Student: The target is an ABM domain-containing protein from unclassified Gemmatimonadota.

Target sequence: MPKVLTAARVRVAAQNETEYVNTLRELSQFAEARGQRIWLFRNAKDPRLFIEFSESPTEMSHRAQASRLPEEIKLERRLQTIATYAPDAWELWSEVPVATASQA

Starting binder: MREDIERFVKFIKKIRAEHGDKLYNEIIEILKEARKEGYSSEQAIDGVKHAVAYNLPGYHNEFYKVYDKLLDSIEESDNTYEELLELLEE

This is the structural model for those sequences.
């Protein structure tokens, strides 16, 4: 099963940035318990634009259907209130290995 | 809460009309499995929201509005599952 990734472009108003980062940090603790990894980067030219990368070992673990805890649901809803996610934020990307295998 | 359930289901039926039965059937299975496994209706509704988001990302922002409104109105009650499934399986 290939690893999967979402890459969400997010616009965050200046007054919401601290809460956005803190909320995402809290949410990442739940994600790590599922084996997910989250990275956050700021756009080099637009300081209000961010990209969240979320990587999971499988598509099933990434989707986490009905297994999110109430606190996790609350945090996700908070993010949607304080930030604007691009329409393609939920597209799934599957890993295509690029590392050279030592023996093919 | 009943009106919010109806709006949530109406949106899902719109998706069925435009995109066929595959996601619609997945949504029904998410609700049935969540109830069987003892998850709350809030958790199940969140699962439905994610199923829509991952299958049809272009619908996410609009669907989120009815999802969010429904979650705001949820009472701790056993009949939310039954109302959802009744309306979806009509």
């Amino acid at each position: 099963m290939p690893k999967v990734l979402t890459a969400a472009r997010v616009r965050v108003a200046a007054q919401n940035e601290t809460e956005y980062v803190n909320t995402l940090r809290e949410l990442s603790q739940f994600a790590e318990a599922r084996g997910q990894r989250i990275w956050l980067f700021r756009n080099a030219k637009d300081p209000r634009l961010f990209i969240e990368f979320s990587e999971s070992p499988t598509e099933m673990s990434h989707r986490a259907q009905a297994s999110r805890l109430p606190e996790e649901i609350k945090l996700e809803r908070r993010l949607q209130t304080i930030a604007t996610y691009a329409p393609d934020a939920w597209e799934l990307w599957s890993e295509v290995p690029v590392a050279t295998a030592s023996q093919a | 809460m009943r009106e919010d359930i109806e709006r949530f289901v109406k949106f899902i039926k719109k998706i069925r009309a435009e995109h066929g039965d595959k996601l619609y059937n997945e949504i029904i299975e998410i609700l049935k499995e969540a109830r069987k496994e003892g998850y709350s209706s809030e958790q199940a509704i969140d699962g439905v929201k994610h199923a829509v988001a991952y299958n049809l990302p272009g619908y996410h922002n609009e669907f989120y509005k009815v999802y969010d409104k429904l979650l705001d109105s949820i009472e701790e009650s056993d009949n939310t599952y039954e109302e959802l499934l009744e309306l979806l399986e009509e």

Every structure and outcome here is a computed prediction, not a laboratory measurement. What does the swap pair Y54Q+H60V do to the binder?

Tutor: Computed binding goes down sharply. In the starting design, the binder's Tyr54 on helix 3 rests against the target's His62, Arg63, Trp90 and Leu92, while His60 on helix 4 lies against Trp90 and hydrogen-bonds to it. With both replaced, no reliable bound arrangement emerges. The rings probably anchor this patch, though their roles can't be separated. The starting design remains the incumbent, our best so far.

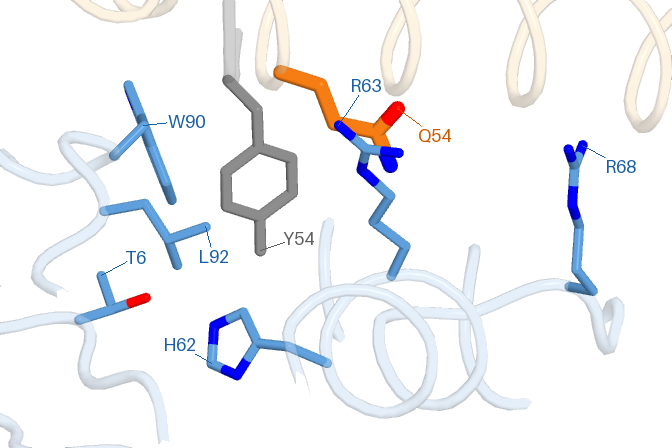
Y54Q near the target's His62, Arg63, Trp90 and Leu92, with the old side chain gray, the new one orange and target residues blue. Only one of the repeated predictions is pictured each time, with dashes for its possible hydrogen bonds; the discussion ignores those that don't recur across predictions.

Student: What about Y39S+D46S?

Tutor: That pair is expected to reduce affinity, so it is dropped. The binder's loop residue Tyr39 lies against the target's Ala66 and Ser67, whereas serine makes no lasting contact. On helix 3, Ser46 still touches the target's Ile73 and removes a negative charge near its Glu76. Lost loop contact may outweigh that relief, but either swap could be responsible.

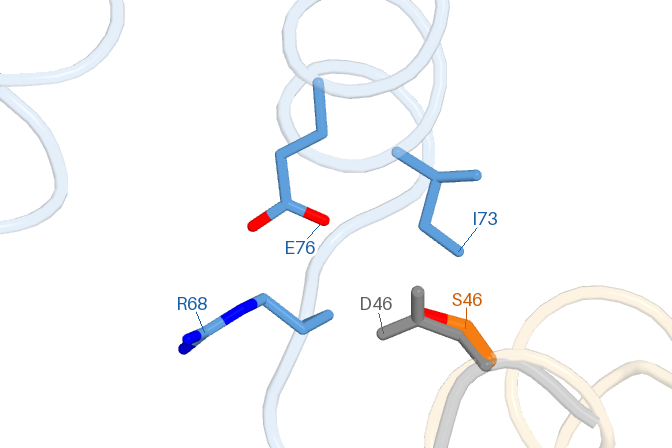
D46S beside the target's Arg68, Ile73 and Glu76.

Student: And H50Q?

Tutor: Computed binding goes up, making this the new incumbent. His50, on the binder's helix 3, hydrogen-bonds to the target's Arg68 and Glu76 and touches Arg68 and Trp90. Glutamine stays against Arg68 but bonds to the backbone of the target's Ala64 and Gln65. The binder's Asp46 also gains a salt bridge to Arg68, although its Lys49 now sits near that same positive charge. A flexible amide seems to suit this loop better than a ring.

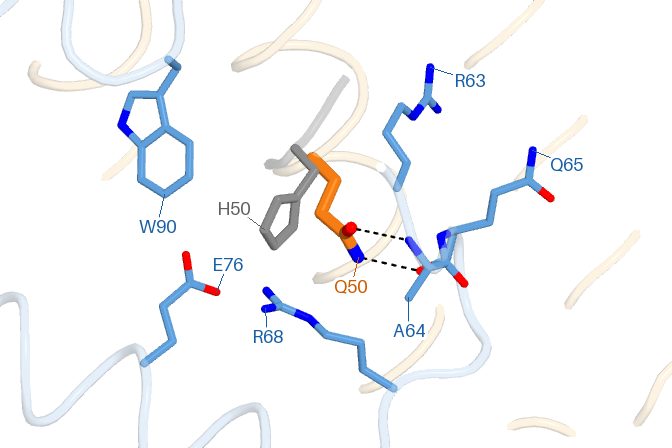
H50Q with the target's Ala64, Gln65, Arg68, Glu76 and Trp90.

Student: How does E42R fare?

Tutor: It is expected to reduce affinity. Glu42 on the binder's helix 3 touches the target's Ile73. Arginine gives that up and brings a positive charge near the target's Arg77, so repulsion is a likely cause. The binder's Gln50 also loses its bond to Ala64. Glu42 stays.

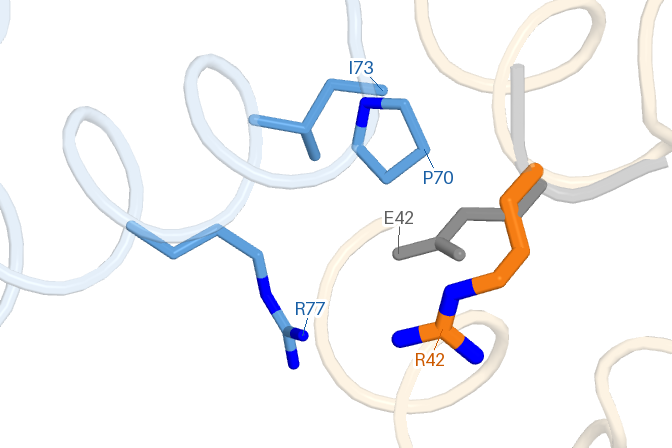
E42R near the target's Pro70, Ile73 and Arg77.

Student: What happens with D68Y?

Tutor: Computed binding goes down a long way, and the incumbent stands. The binder's Asp68, on helix 4, holds the target's Arg77 through a salt bridge and a backbone hydrogen bond. Tyrosine only leans against it. The binder's Leu71 also loses touch with Arg77, and Gln50 loses its bonds to the target's loop backbone. A bulky neutral ring appears a poor substitute for the charge pairing.

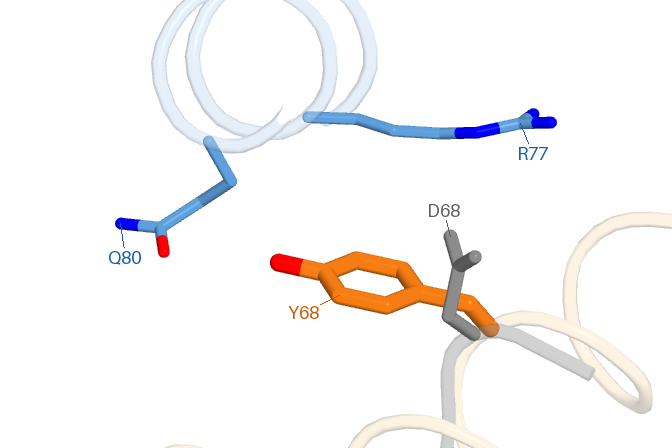
D68Y beside the target's Arg77 and Gln80.

Student: And Y39K+L71M?

Tutor: Computed binding holds about level, so neither swap is kept. The binder's Lys39 leaves the target's Ser67, but still touches Ala66 and hydrogen-bonds to its backbone. Met71 on helix 4 meets Arg77 as leucine does. Elsewhere, the binder's Gln50 switches its bonds to the target's Arg63 backbone and Arg68, Glu26 gains one to the target's Gln65, and Glu42 leaves Ile73. The gains and losses may cancel.

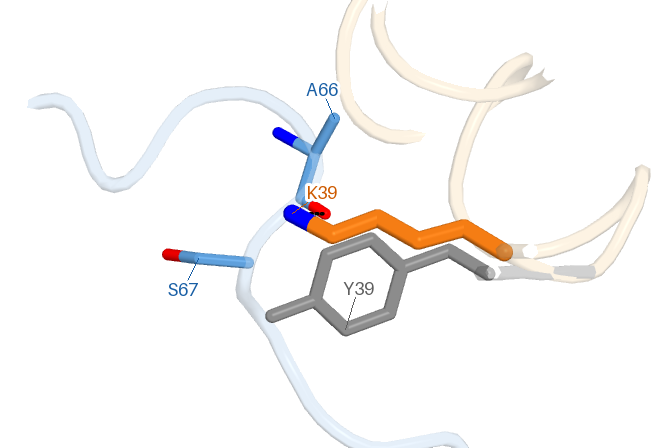
Y39K next to the target's Ala66 and Ser67.

Student: What does K49Y do?

Tutor: Expected affinity is essentially unchanged, and Lys49 stays. On the binder's helix 3, this lysine forms a salt bridge with the target's Glu76 but lies near its positive Arg68. Tyrosine gives up both attraction and repulsion and hydrogen-bonds to the target's Gln80, apparently an even trade.

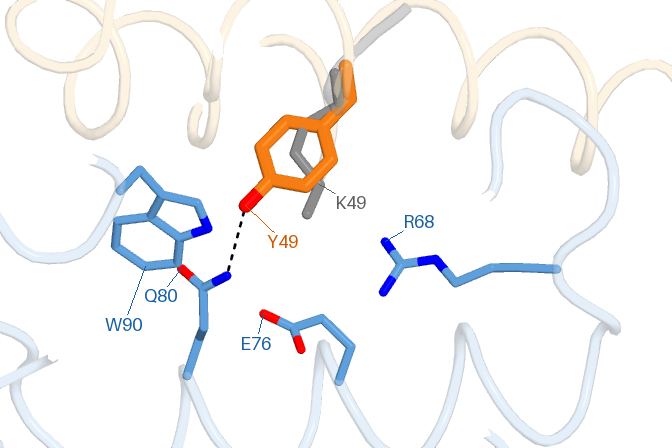
K49Y among the target's Arg68, Glu76, Gln80 and Trp90.

Student: How about Y39K+N61Q?

Tutor: There is little change in computed binding, so the incumbent remains. The binder's Lys39 again bonds to the Ala66 backbone, while Gln50 loses its bonds to Ala64 and Gln65. Position 61 on helix 4 only grazes the target's Tyr85, Ala86 and Pro87 with either amide.

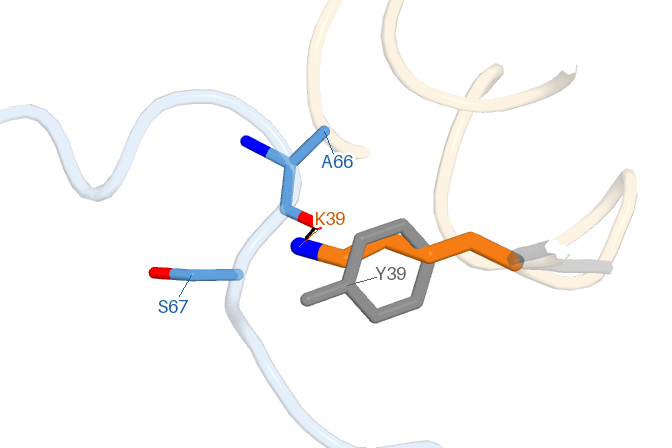
Y39K with the target's Ala66 and Ser67.

Student: And E33N+E83D?

Tutor: Computed binding stays much the same, and the pair is set aside. These positions, on the binder's helices 2 and 5, have no consistent contact with the target before or after, which probably explains it.

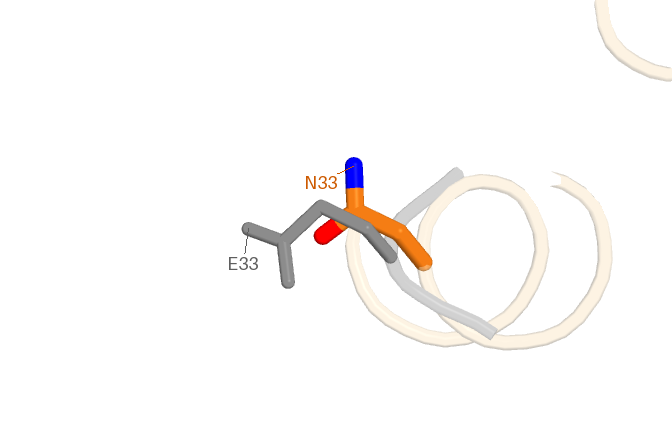
E33N, with no target residue close enough to draw.

Student: What comes of Q43D?

Tutor: It is expected to reduce affinity greatly, so Gln43 stays. This residue on the binder's helix 3 hydrogen-bonds to the backbone of the target's Arg68. With aspartate, the binder has no dependable predicted placement. Aspartate is shorter, charged and unable to donate a hydrogen bond from its side chain, any of which could spoil the fit.

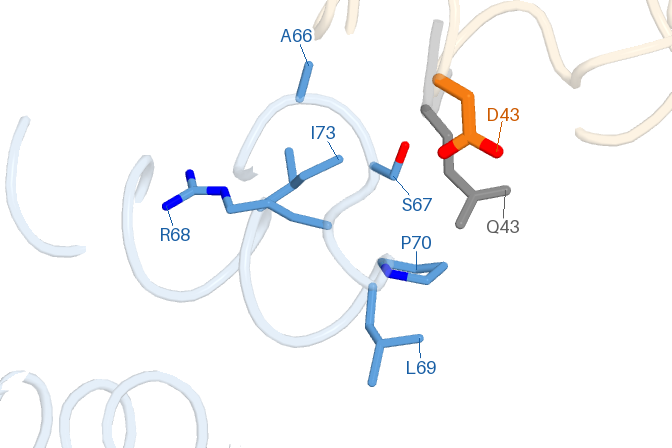
Q43D beside the target's Ala66, Ser67, Arg68, Leu69 and Pro70.

Student: What about D68S+S73A?

Tutor: Computed binding goes down, though less than with tyrosine at 68, and the pair is dropped. The binder's Ser68 keeps the backbone bond to the target's Arg77, but an ordinary hydrogen bond replaces the salt bridge. Position 73 on the binder's helix 4 makes no regular contact either way. That points to the lost charge, without isolating it.

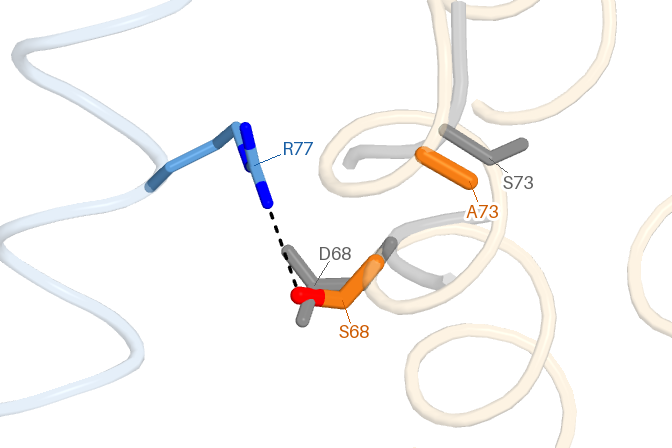
D68S and S73A, shown with the target's Arg77.

Student: And E26Q+Y54N?

Tutor: Computed binding goes down steeply, leaving the incumbent in place. Glu26 on the binder's helix 2 forms a salt bridge with the target's Arg63, while glutamine merely brushes Gln65. The binder's Asn54 touches Arg63 and bonds to it through the backbone, but loses tyrosine's contacts with the target's Thr6, His62, Trp90 and Leu92. Gln50 loses its loop backbone bonds too. Both designs lacking Tyr54 suffer badly, suggesting the ring matters, though each carries another swap.

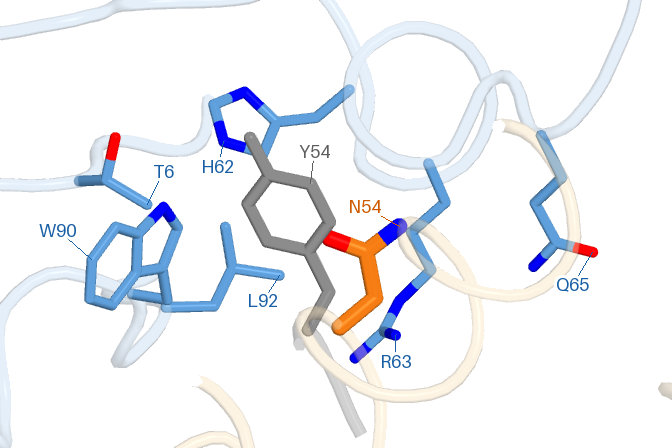
Y54N among the target's Thr6, His62, Arg63, Trp90 and Leu92.

Student: How does Q50I turn out?

Tutor: This swap is expected to reduce affinity and is not kept. Isoleucine sits against the target's Arg63 and Arg68, but its side chain cannot hydrogen-bond to the loop. The binder's Tyr39 also slips off Ala66. With histidine and isoleucine both behind glutamine, the site seems to favor a side chain that is both polar and flexible.

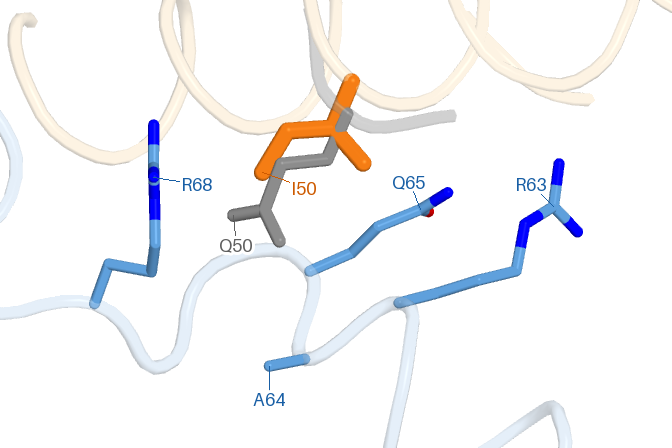
Q50I near the target's Arg63, Ala64, Gln65 and Arg68.

Student: What does Y39K+N55S give?

Tutor: The pair is expected to enhance affinity, and it becomes the incumbent. On the binder's helix 3, Asn55 hardly reaches the target's Arg63, whereas serine hydrogen-bonds to it. Lys39 bonds to the Ala66 backbone, and Gln50 trades Ala64 and Gln65 for bonds to the Arg63 backbone and Arg68. Since Y39K brings no gain in its earlier pairings, Ser55 is a plausible contributor, but it is never tested alone.

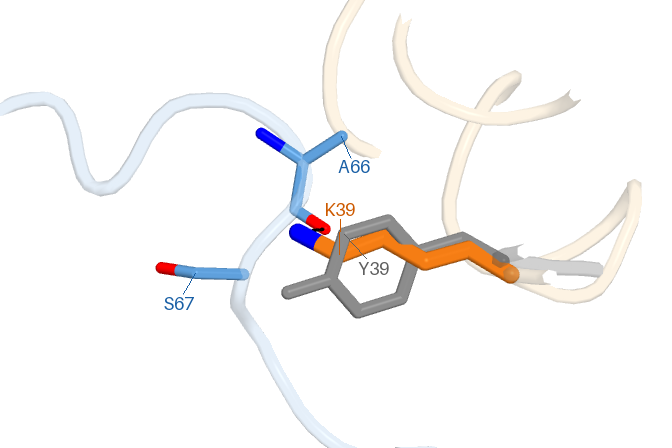
Y39K alongside the target's Ala66 and Ser67.

Student: And K49S?

Tutor: Computed binding goes down, so Lys49 is retained. Serine escapes the repulsion from the target's Arg68, but loses the salt bridge to Glu76 and finds no stable replacement. Tyrosine, tolerated earlier, reaches Gln80, so this binder position probably needs enough length to engage the target.

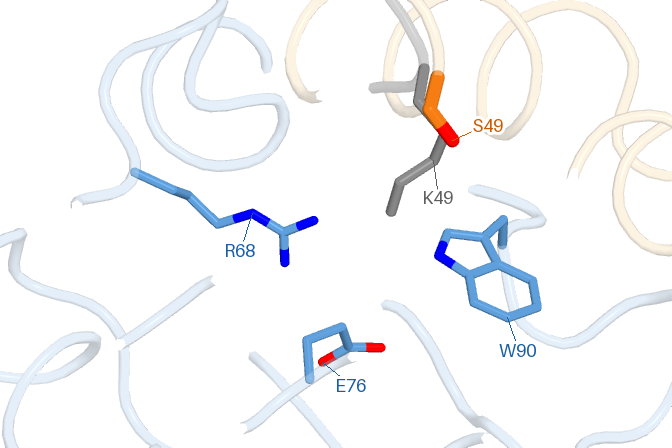
K49S near the target's Arg68, Glu76 and Trp90.

Student: What about D4E?

Tutor: Expected affinity hardly moves, and the incumbent stays. The swap preserves the charge on the binder's helix 1, where neither side chain has a persistent target contact.

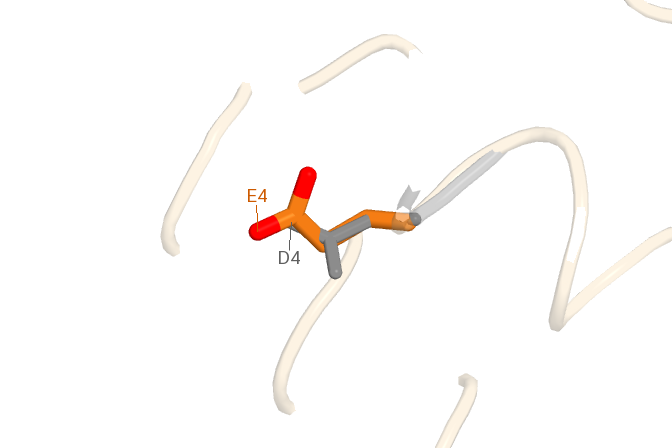
D4E, with no target residue near enough to show.

Student: How does D46Q do?

Tutor: It is expected to reduce affinity, so Asp46 stays. Glutamine touches the target's Arg68 and Ile73 and replaces the repulsion from Glu76 with a hydrogen bond, while the binder's Ile30 gains contact with Gln65. But the salt bridge to Arg68 disappears, and the binder's Gln50 lets go of that arginine too. Holding Arg68 seems to be worth more than these gains.

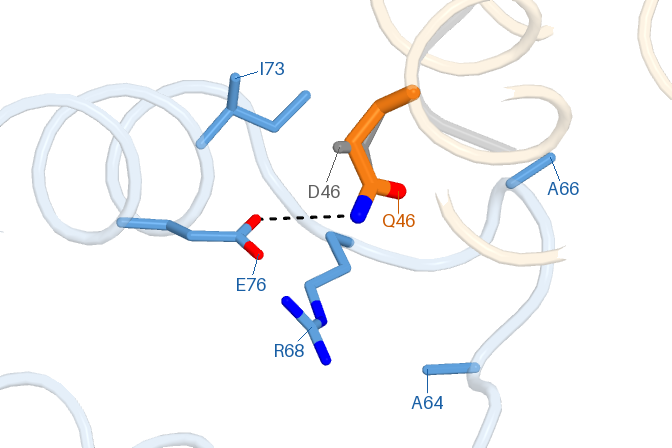
D46Q among the target's Arg68, Ile73 and Glu76.

Student: And G58K+N61Q?

Tutor: Computed binding is about the same, so neither is adopted. On the binder's helix 4, position 58 makes no sustained contact as glycine or lysine. Asn61 skims the target's Pro87, while Gln61 hydrogen-bonds to its Tyr85 backbone. The contacts don't explain why that bond brings no gain.

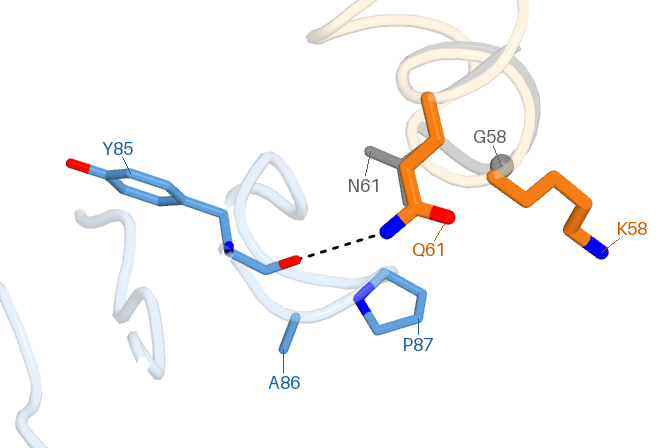
N61Q and G58K, shown with the target's Tyr85, Ala86 and Pro87.

Student: Which design is best overall?

Tutor: The one carrying Y39K+H50Q+N55S. Its interface is confidently predicted, and its computed binding is higher than the starting design's.

Final binder: MREDIERFVKFIKKIRAEHGDKLYNEIIEILKEARKEGKSSEQAIDGVKQAVAYSLPGYHNEFYKVYDKLLDSIEESDNTYEELLELLEE

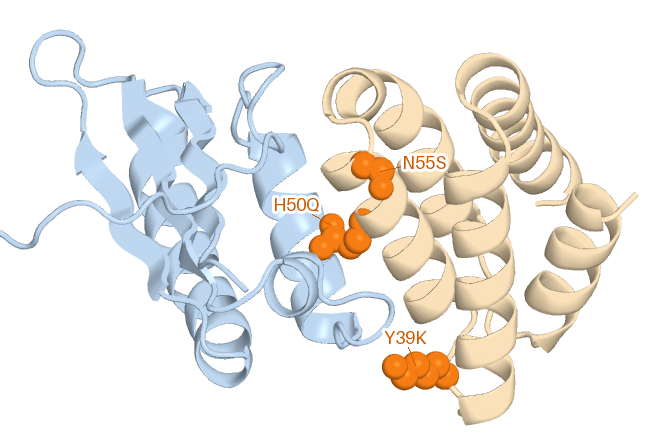
The final complex, with the target pale blue, the binder pale orange and side chains that differ from the start as orange spheres.

Student: So what does this target want from a binder?

Tutor: The predictions favor acidic partners for its arginines: the binder's Glu26 for Arg63, Asp46 for Arg68, and Asp68 and Asp72 for Arg77. Along the target's loop from Arg63 to Arg68, they favor hydrogen-bonding side chains, most clearly the binder's Gln43 and Gln50, with Lys39 and Ser55 supported as a pair. Over the patch around the target's Trp90, they favor keeping the binder's Tyr54 and His60 rings, though that evidence comes from combined swaps. Binder position 49 appears to need reach, from lysine or tyrosine.

They argue against neutralizing the binder's Asp46 or Asp68, and against arginine at 42, aspartate at 43, serine at 49, isoleucine at 50 or a small amide at 54. Swaps confined to the fringe of the interface or beyond it do little for predicted affinity.